Scientist: The binder covers a patch of exposed tyrosine and tryptophan side chains, bordered by polar loops and the N-terminus, on an RNase H family protein from Lactobacillus delbrueckii.

The target sequence is MEMTAFLESLKKLEQLGLTQQTLLFVLNSQYVIKSVSDTKDGPAWMKSWKKRDWKTANGKPVANQELWQDIDRELDKFDSSKLKFAWLRSTVSDAGSDFVDSLLIKRMDE

The starting minibinder, our initial parent sequence, is QSYNAVIYWVKAKSLEELAEKLAPVLEKVDIEQSGDVFAIIVENEKDWEAVKKILESNGYEVEEEYVSQ

Colleague: All the structures and binding effects here are computed estimates, untested by experiment.

Scientist: Suppose I say that E32->V, in the binder's second strand, would impair recognition. True?

Colleague: True, as predicted. E32 rests against target W45, W49 and T56, hydrogen-bonding to W49 and the A57 backbone. Valine's side chain cannot make those bonds, and the binder docks differently, with V32 against target F25.

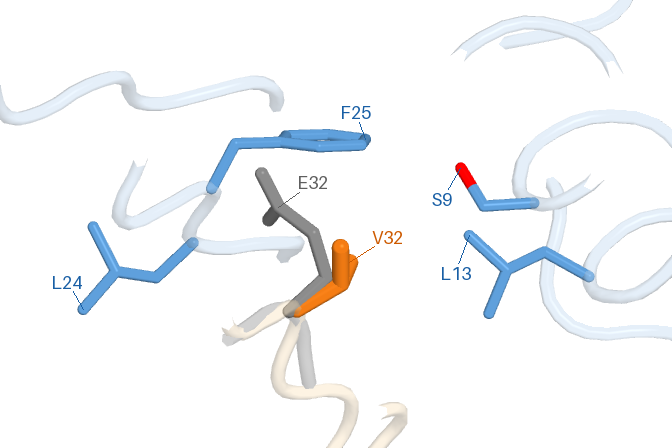
E32->V near target L24 and F25, with the old binder overlaid on the new pose; the old side chain is gray, the new one orange and target residues blue. These views use one predicted model apiece and draw its polar contacts as dashes; the text follows the consensus of the predictions, so the two can differ.

Scientist: Would the W9->F/S34->A variant bind less well than the parent sequence?

Colleague: Yes, less well in the model. In the first strand, position 9 trades target Y31 and W45 for K34, keeping Q30. In the second, alanine loses serine's hydrogen bond to target K34 and touches D41 instead. This pair alone cannot tell us which mutation is responsible.

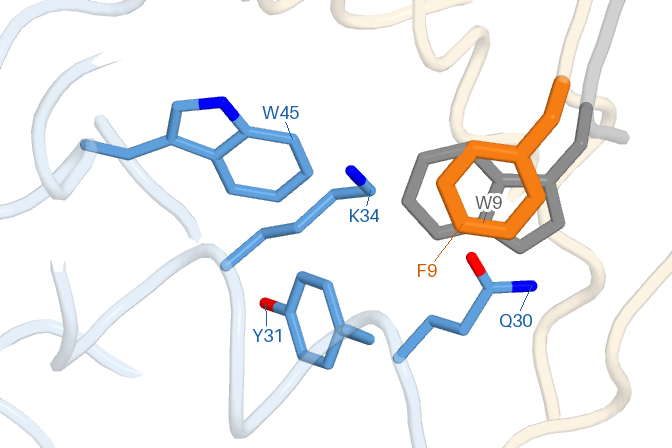
W9->F with target Q30, Y31, K34 and W45.

Scientist: Does E32->A improve or worsen binding?

Colleague: It sharply worsens predicted binding, and no reliable pose emerges. A methyl group probably offers too little to the target's two tryptophans, and it cannot hydrogen-bond to W49.

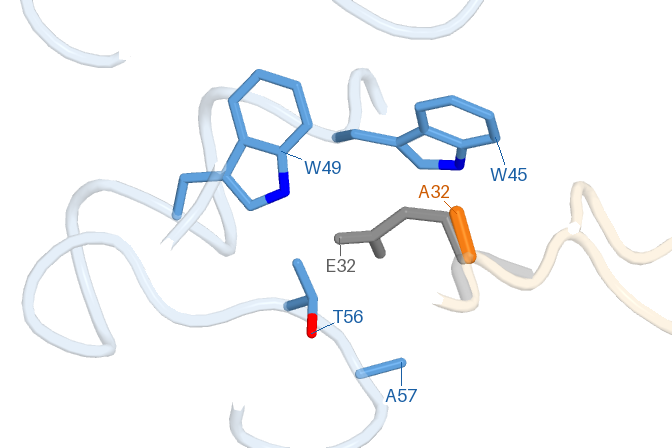
E32->A overlaid on the parent pose, with target W45, W49, T56 and A57.

Scientist: Is binding lower or higher after I41->A/E65->I?

Colleague: Much lower, the model suggests, with the binder's placement uncertain. I41, in the third strand, lies against target Y31. E65, in the fourth, hydrogen-bonds to target S29 and the backbone of Q30 and Y31. Either the lost bulk or the lost polarity could be responsible.

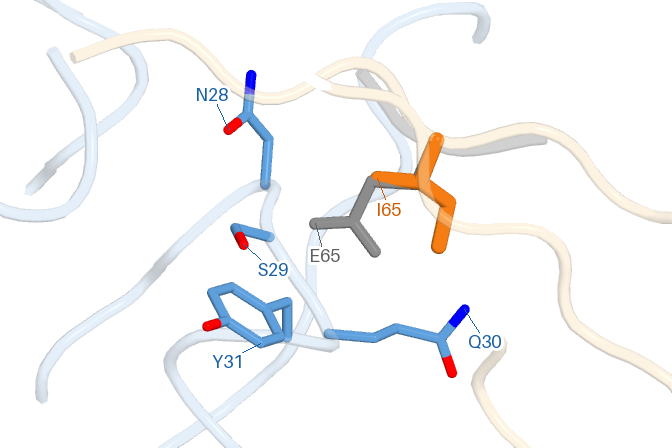
E65->I overlaid on the parent pose, with target S29, Q30 and Y31.

Scientist: E32->Y would impair recognition. Is that true?

Colleague: True, and severely, by prediction. No convincing complex forms. Tyrosine can hydrogen-bond, but its ring may be too bulky for glutamate's place beside target W45 and W49.

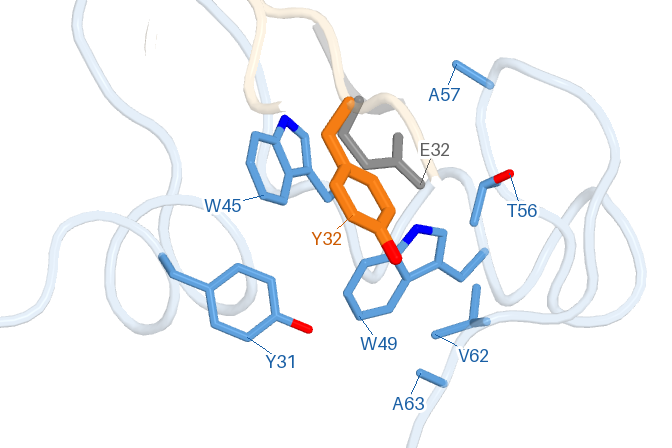
E32->Y overlaid on the parent pose, with target W45, W49, T56 and A57.

Scientist: Would S34->P bind less well than the parent sequence?

Colleague: Yes, weaker binding is expected, and the pose is uncertain. Proline removes the hydroxyl that bonds to target K34. It also lacks a backbone NH and may distort the binder's strand.

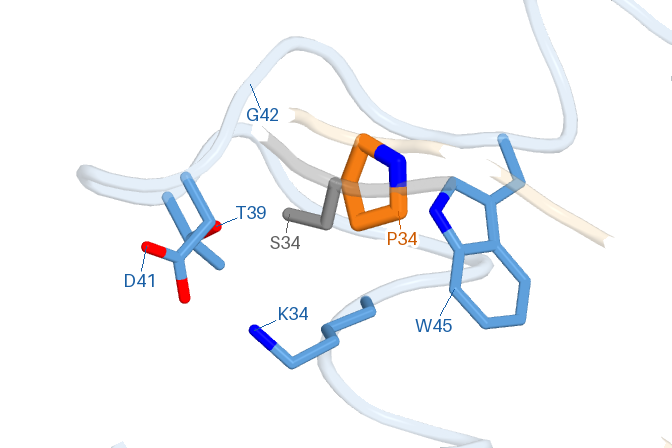
S34->P with target K34, D41 and W45.

Scientist: Can you tell me whether E65->L improves or worsens binding?

Colleague: It greatly worsens computed binding, leaving no dependable pose. Leucine is similar in size but cannot accept hydrogen bonds from target S29 or the Q30 and Y31 backbone. So replacing E65 can be damaging even with binder I41 intact.

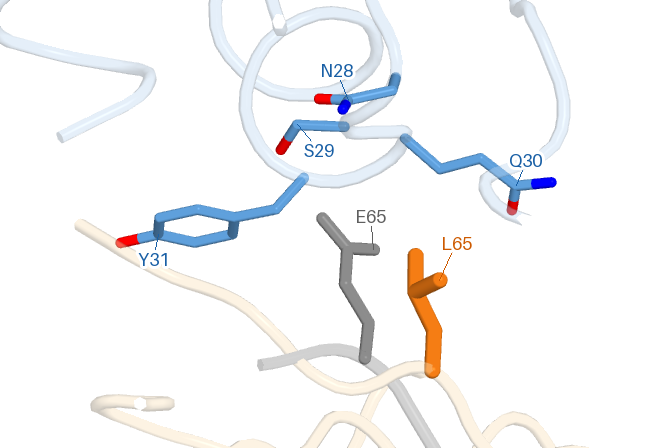
E65->L with target S29, Q30 and Y31.

Scientist: After Q33->L, is binding lower or higher?

Colleague: Far lower in the prediction, without a trustworthy pose. This second-strand residue bonds to target W45 through its backbone, which leucine shares, so the contacts don't explain the loss.

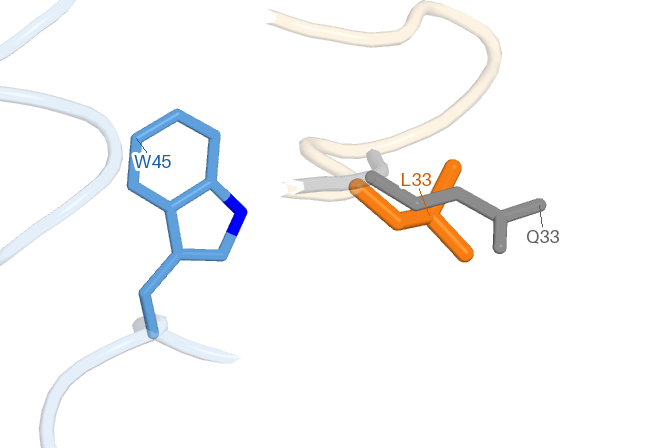
Q33->L overlaid on the parent pose, with target W45.

Scientist: W9->F alone would impair recognition. True?

Colleague: Not true; predicted recognition improves greatly, and this becomes the parent sequence. The smaller ring sits against target Q30 and K34, leaving Y31 and W45. Binder S34 switches its hydrogen bond from target K34 to W45, and binder E63 gains one to Q30. Phenylalanine may let its neighbors settle better. Since W9->F/S34->A fares much worse, the serine appears important here.

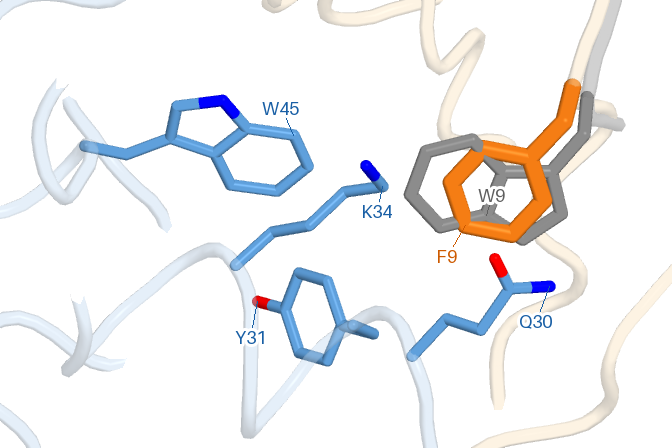
W9->F with target Q30, Y31, K34 and W45.

Scientist: Would V37->E bind less well than this parent sequence?

Colleague: Yes, much less well, as modeled. The third-strand valine has no consistent target contact. Glutamate forms a salt bridge with target K34 but also approaches target D41, so repulsion may outweigh the attraction.

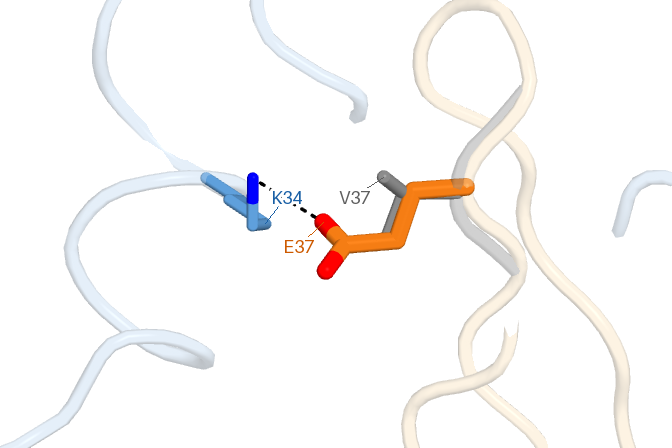
V37->E with target K34.

Scientist: Does I31->G/V67->P improve binding or worsen it?

Colleague: Neither; the prediction looks neutral, so the parent sequence stays. Second-strand position 31 loses its backbone bonds to target A57 and N58. Fourth-strand position 67 leaves target Y31 and only grazes D38. The binder docks differently, so this doesn't show that those contacts are dispensable in the parent pose.

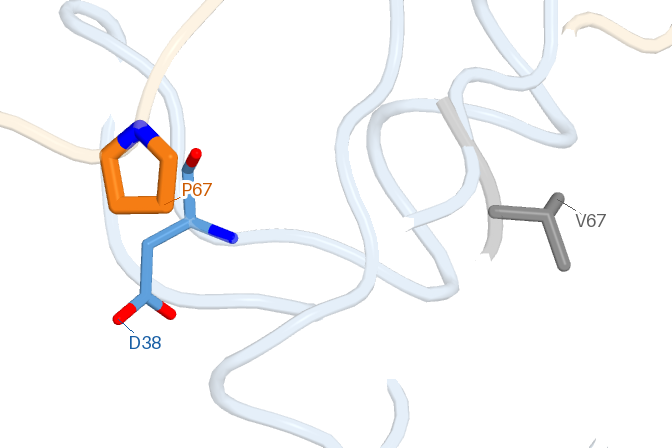
V67->P near target D38, with the old binder overlaid on the new pose.

Scientist: Is binding lower or higher with D30->N?

Colleague: Predicted binding is lower. D30, in the second strand, touches target T56 and forms a salt bridge with K60. Asparagine touches both and hydrogen-bonds to the target's P61 backbone, but that apparently doesn't make up for the missing charge.

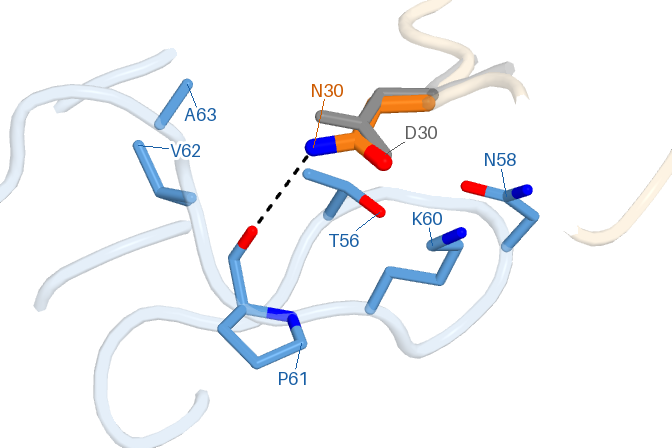
D30->N with target T56, K60 and P61.

Scientist: And if I claim that E65->T would impair recognition?

Colleague: True, with a large predicted loss and no well-defined pose. Threonine is polar, but short and uncharged. Together with the leucine result, this suggests that target S29, Q30 and Y31 suit glutamate's reach and carboxylate.

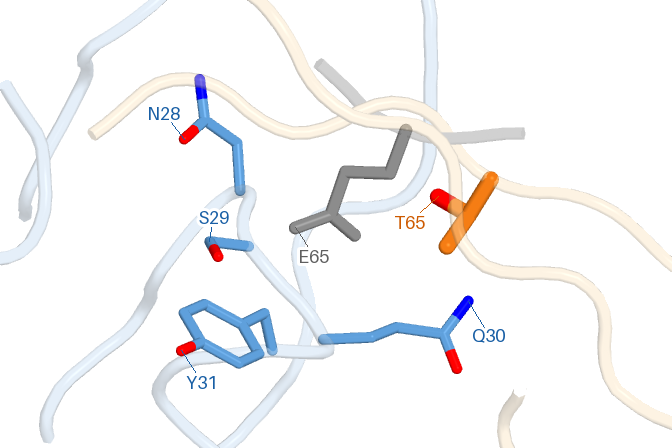
E65->T with target S29, Q30 and Y31.

Scientist: Would the S68->N variant bind less well than the parent sequence?

Colleague: Yes, according to the model. In the binder's tail, S68 hydrogen-bonds to target M1 and E2 through both backbone and side chain. Asparagine merely rests against M1, and binder Q69 loses its bonds to target T4. The larger side chain may push the tail out of alignment.

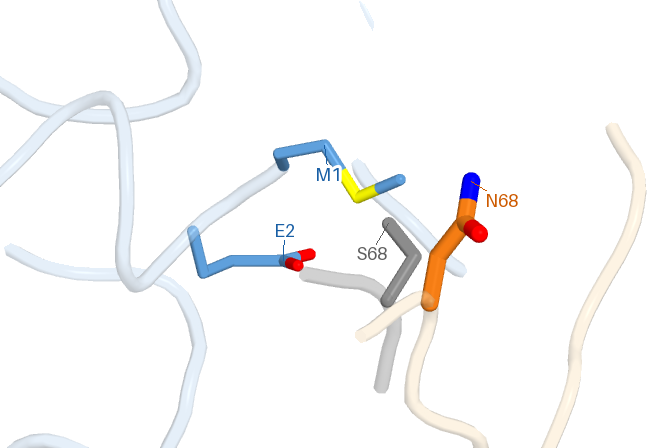
S68->N with target M1 and E2.

Scientist: Can you tell me whether I7->V improves or worsens binding to the target?

Colleague: It improves predicted binding and joins the parent sequence. This first-strand position still lies against target Y31, and binder I41 regains contact with that ring. Removing one carbon may let both side chains fit around it.

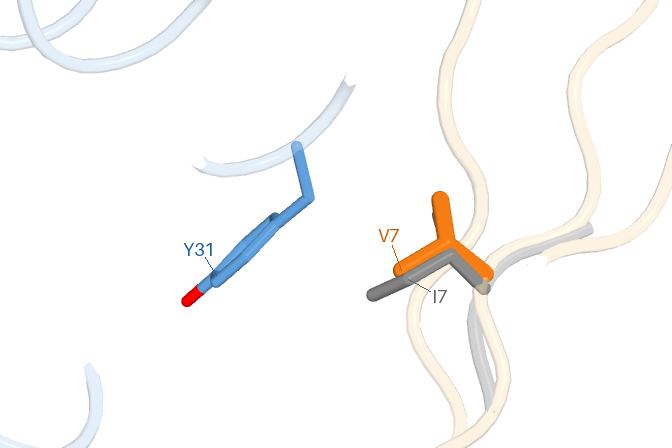
I7->V with target Y31.

Scientist: Is binding lower or higher after K28->G/I31->V?

Colleague: Lower, as computed. Loop position 28 only brushes target K60 either way, and V31 keeps isoleucine's contacts with target A57 and N58. Elsewhere, binder Y3 leaves target N64 and binder I41 leaves Y31. The local contacts don't explain the decline, and neither mutation can be singled out.

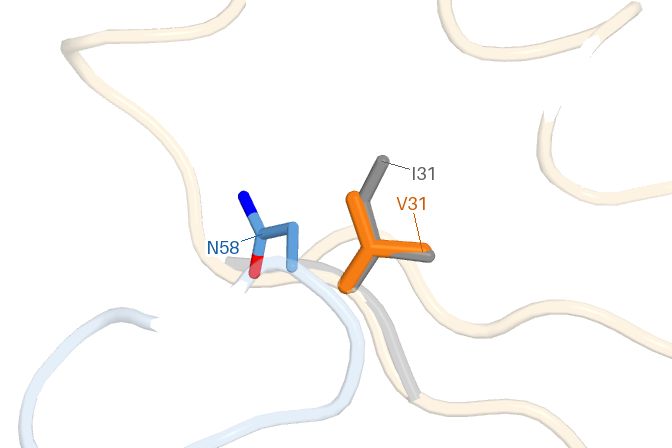
I31->V with target N58.

Scientist: E32->N/A39->G would impair recognition. True?

Colleague: Not true; modeled recognition improves, and both mutations enter the parent sequence. Asparagine keeps contact with target W45 and W49, including the hydrogen bond to W49. It gives up target T56, the A57 backbone bond and a salt bridge that E32 makes with R52 in the parent. Third-strand position 39 now hardly reaches target W45, while binder F9 gains contact with it. The smaller residues may accommodate that ring better, but their contributions cannot be separated.

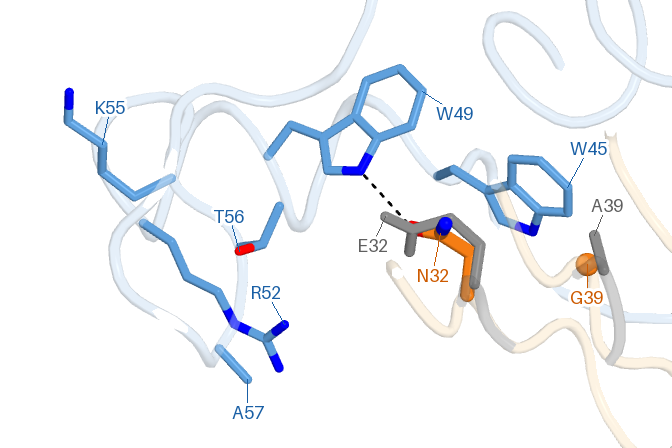
E32->N/A39->G with target W45, W49, R52, T56 and A57.

Scientist: Would E43->D bind less well than the parent sequence?

Colleague: No, about as well in the prediction, so E43 stays. Both acids touch target A63 from a binder loop, where the shorter reach seems to matter little. Binder I41 gains contact with target W49, without evident benefit.

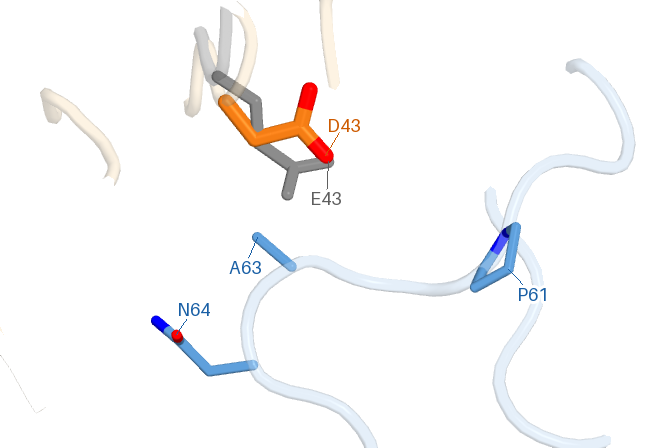
E43->D with target P61, A63 and N64.

Scientist: Which design is best overall?

Colleague: The one carrying I7->V/W9->F/E32->N/A39->G, which is predicted to bind far better than the start, with a confidently modeled interface.

Its sequence is QSYNAVVYFVKAKSLEELAEKLAPVLEKVDINQSGDVFGIIVENEKDWEAVKKILESNGYEVEEEYVSQ

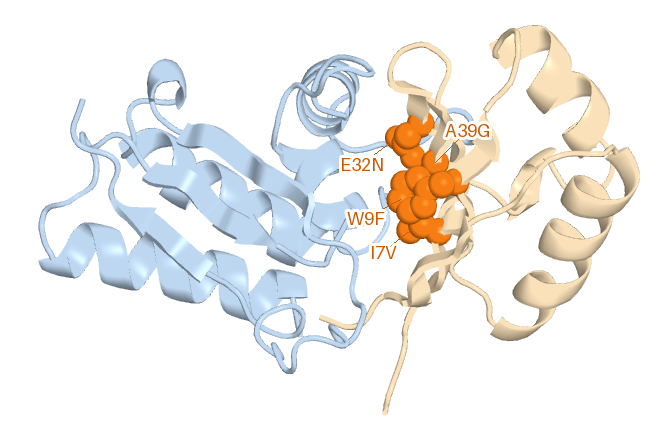
The final complex, with the target pale blue, the binder pale orange and side chains that differ from the start as orange spheres.

Scientist: So what does this target want from a binder?

Colleague: The predictions favor modestly sized side chains around its aromatic residues: binder V7 against target Y31, and binder F9 against target Q30, K34 and W45. Position 32 seems to need a polar side chain that fits beside target W45 and hydrogen-bonds to W49, with asparagine plus G39 the best combination tried.

They also favor keeping the binder's hydrogen-bonding partners: E65 for target S29 and the Q30 and Y31 backbone, S34 for target W45, and a small S68 for the target's N-terminus. Binder D30 and Q33 are worth retaining, although D30 no longer pairs with target K60 in the final model and the preference for Q33 is unexplained.

They disfavor valine, alanine or tyrosine at binder position 32, alanine or proline at 34, and leucine or threonine at 65. Glutamate at 37 is also best avoided, probably because pairing with target K34 brings it too close to the target's own D41.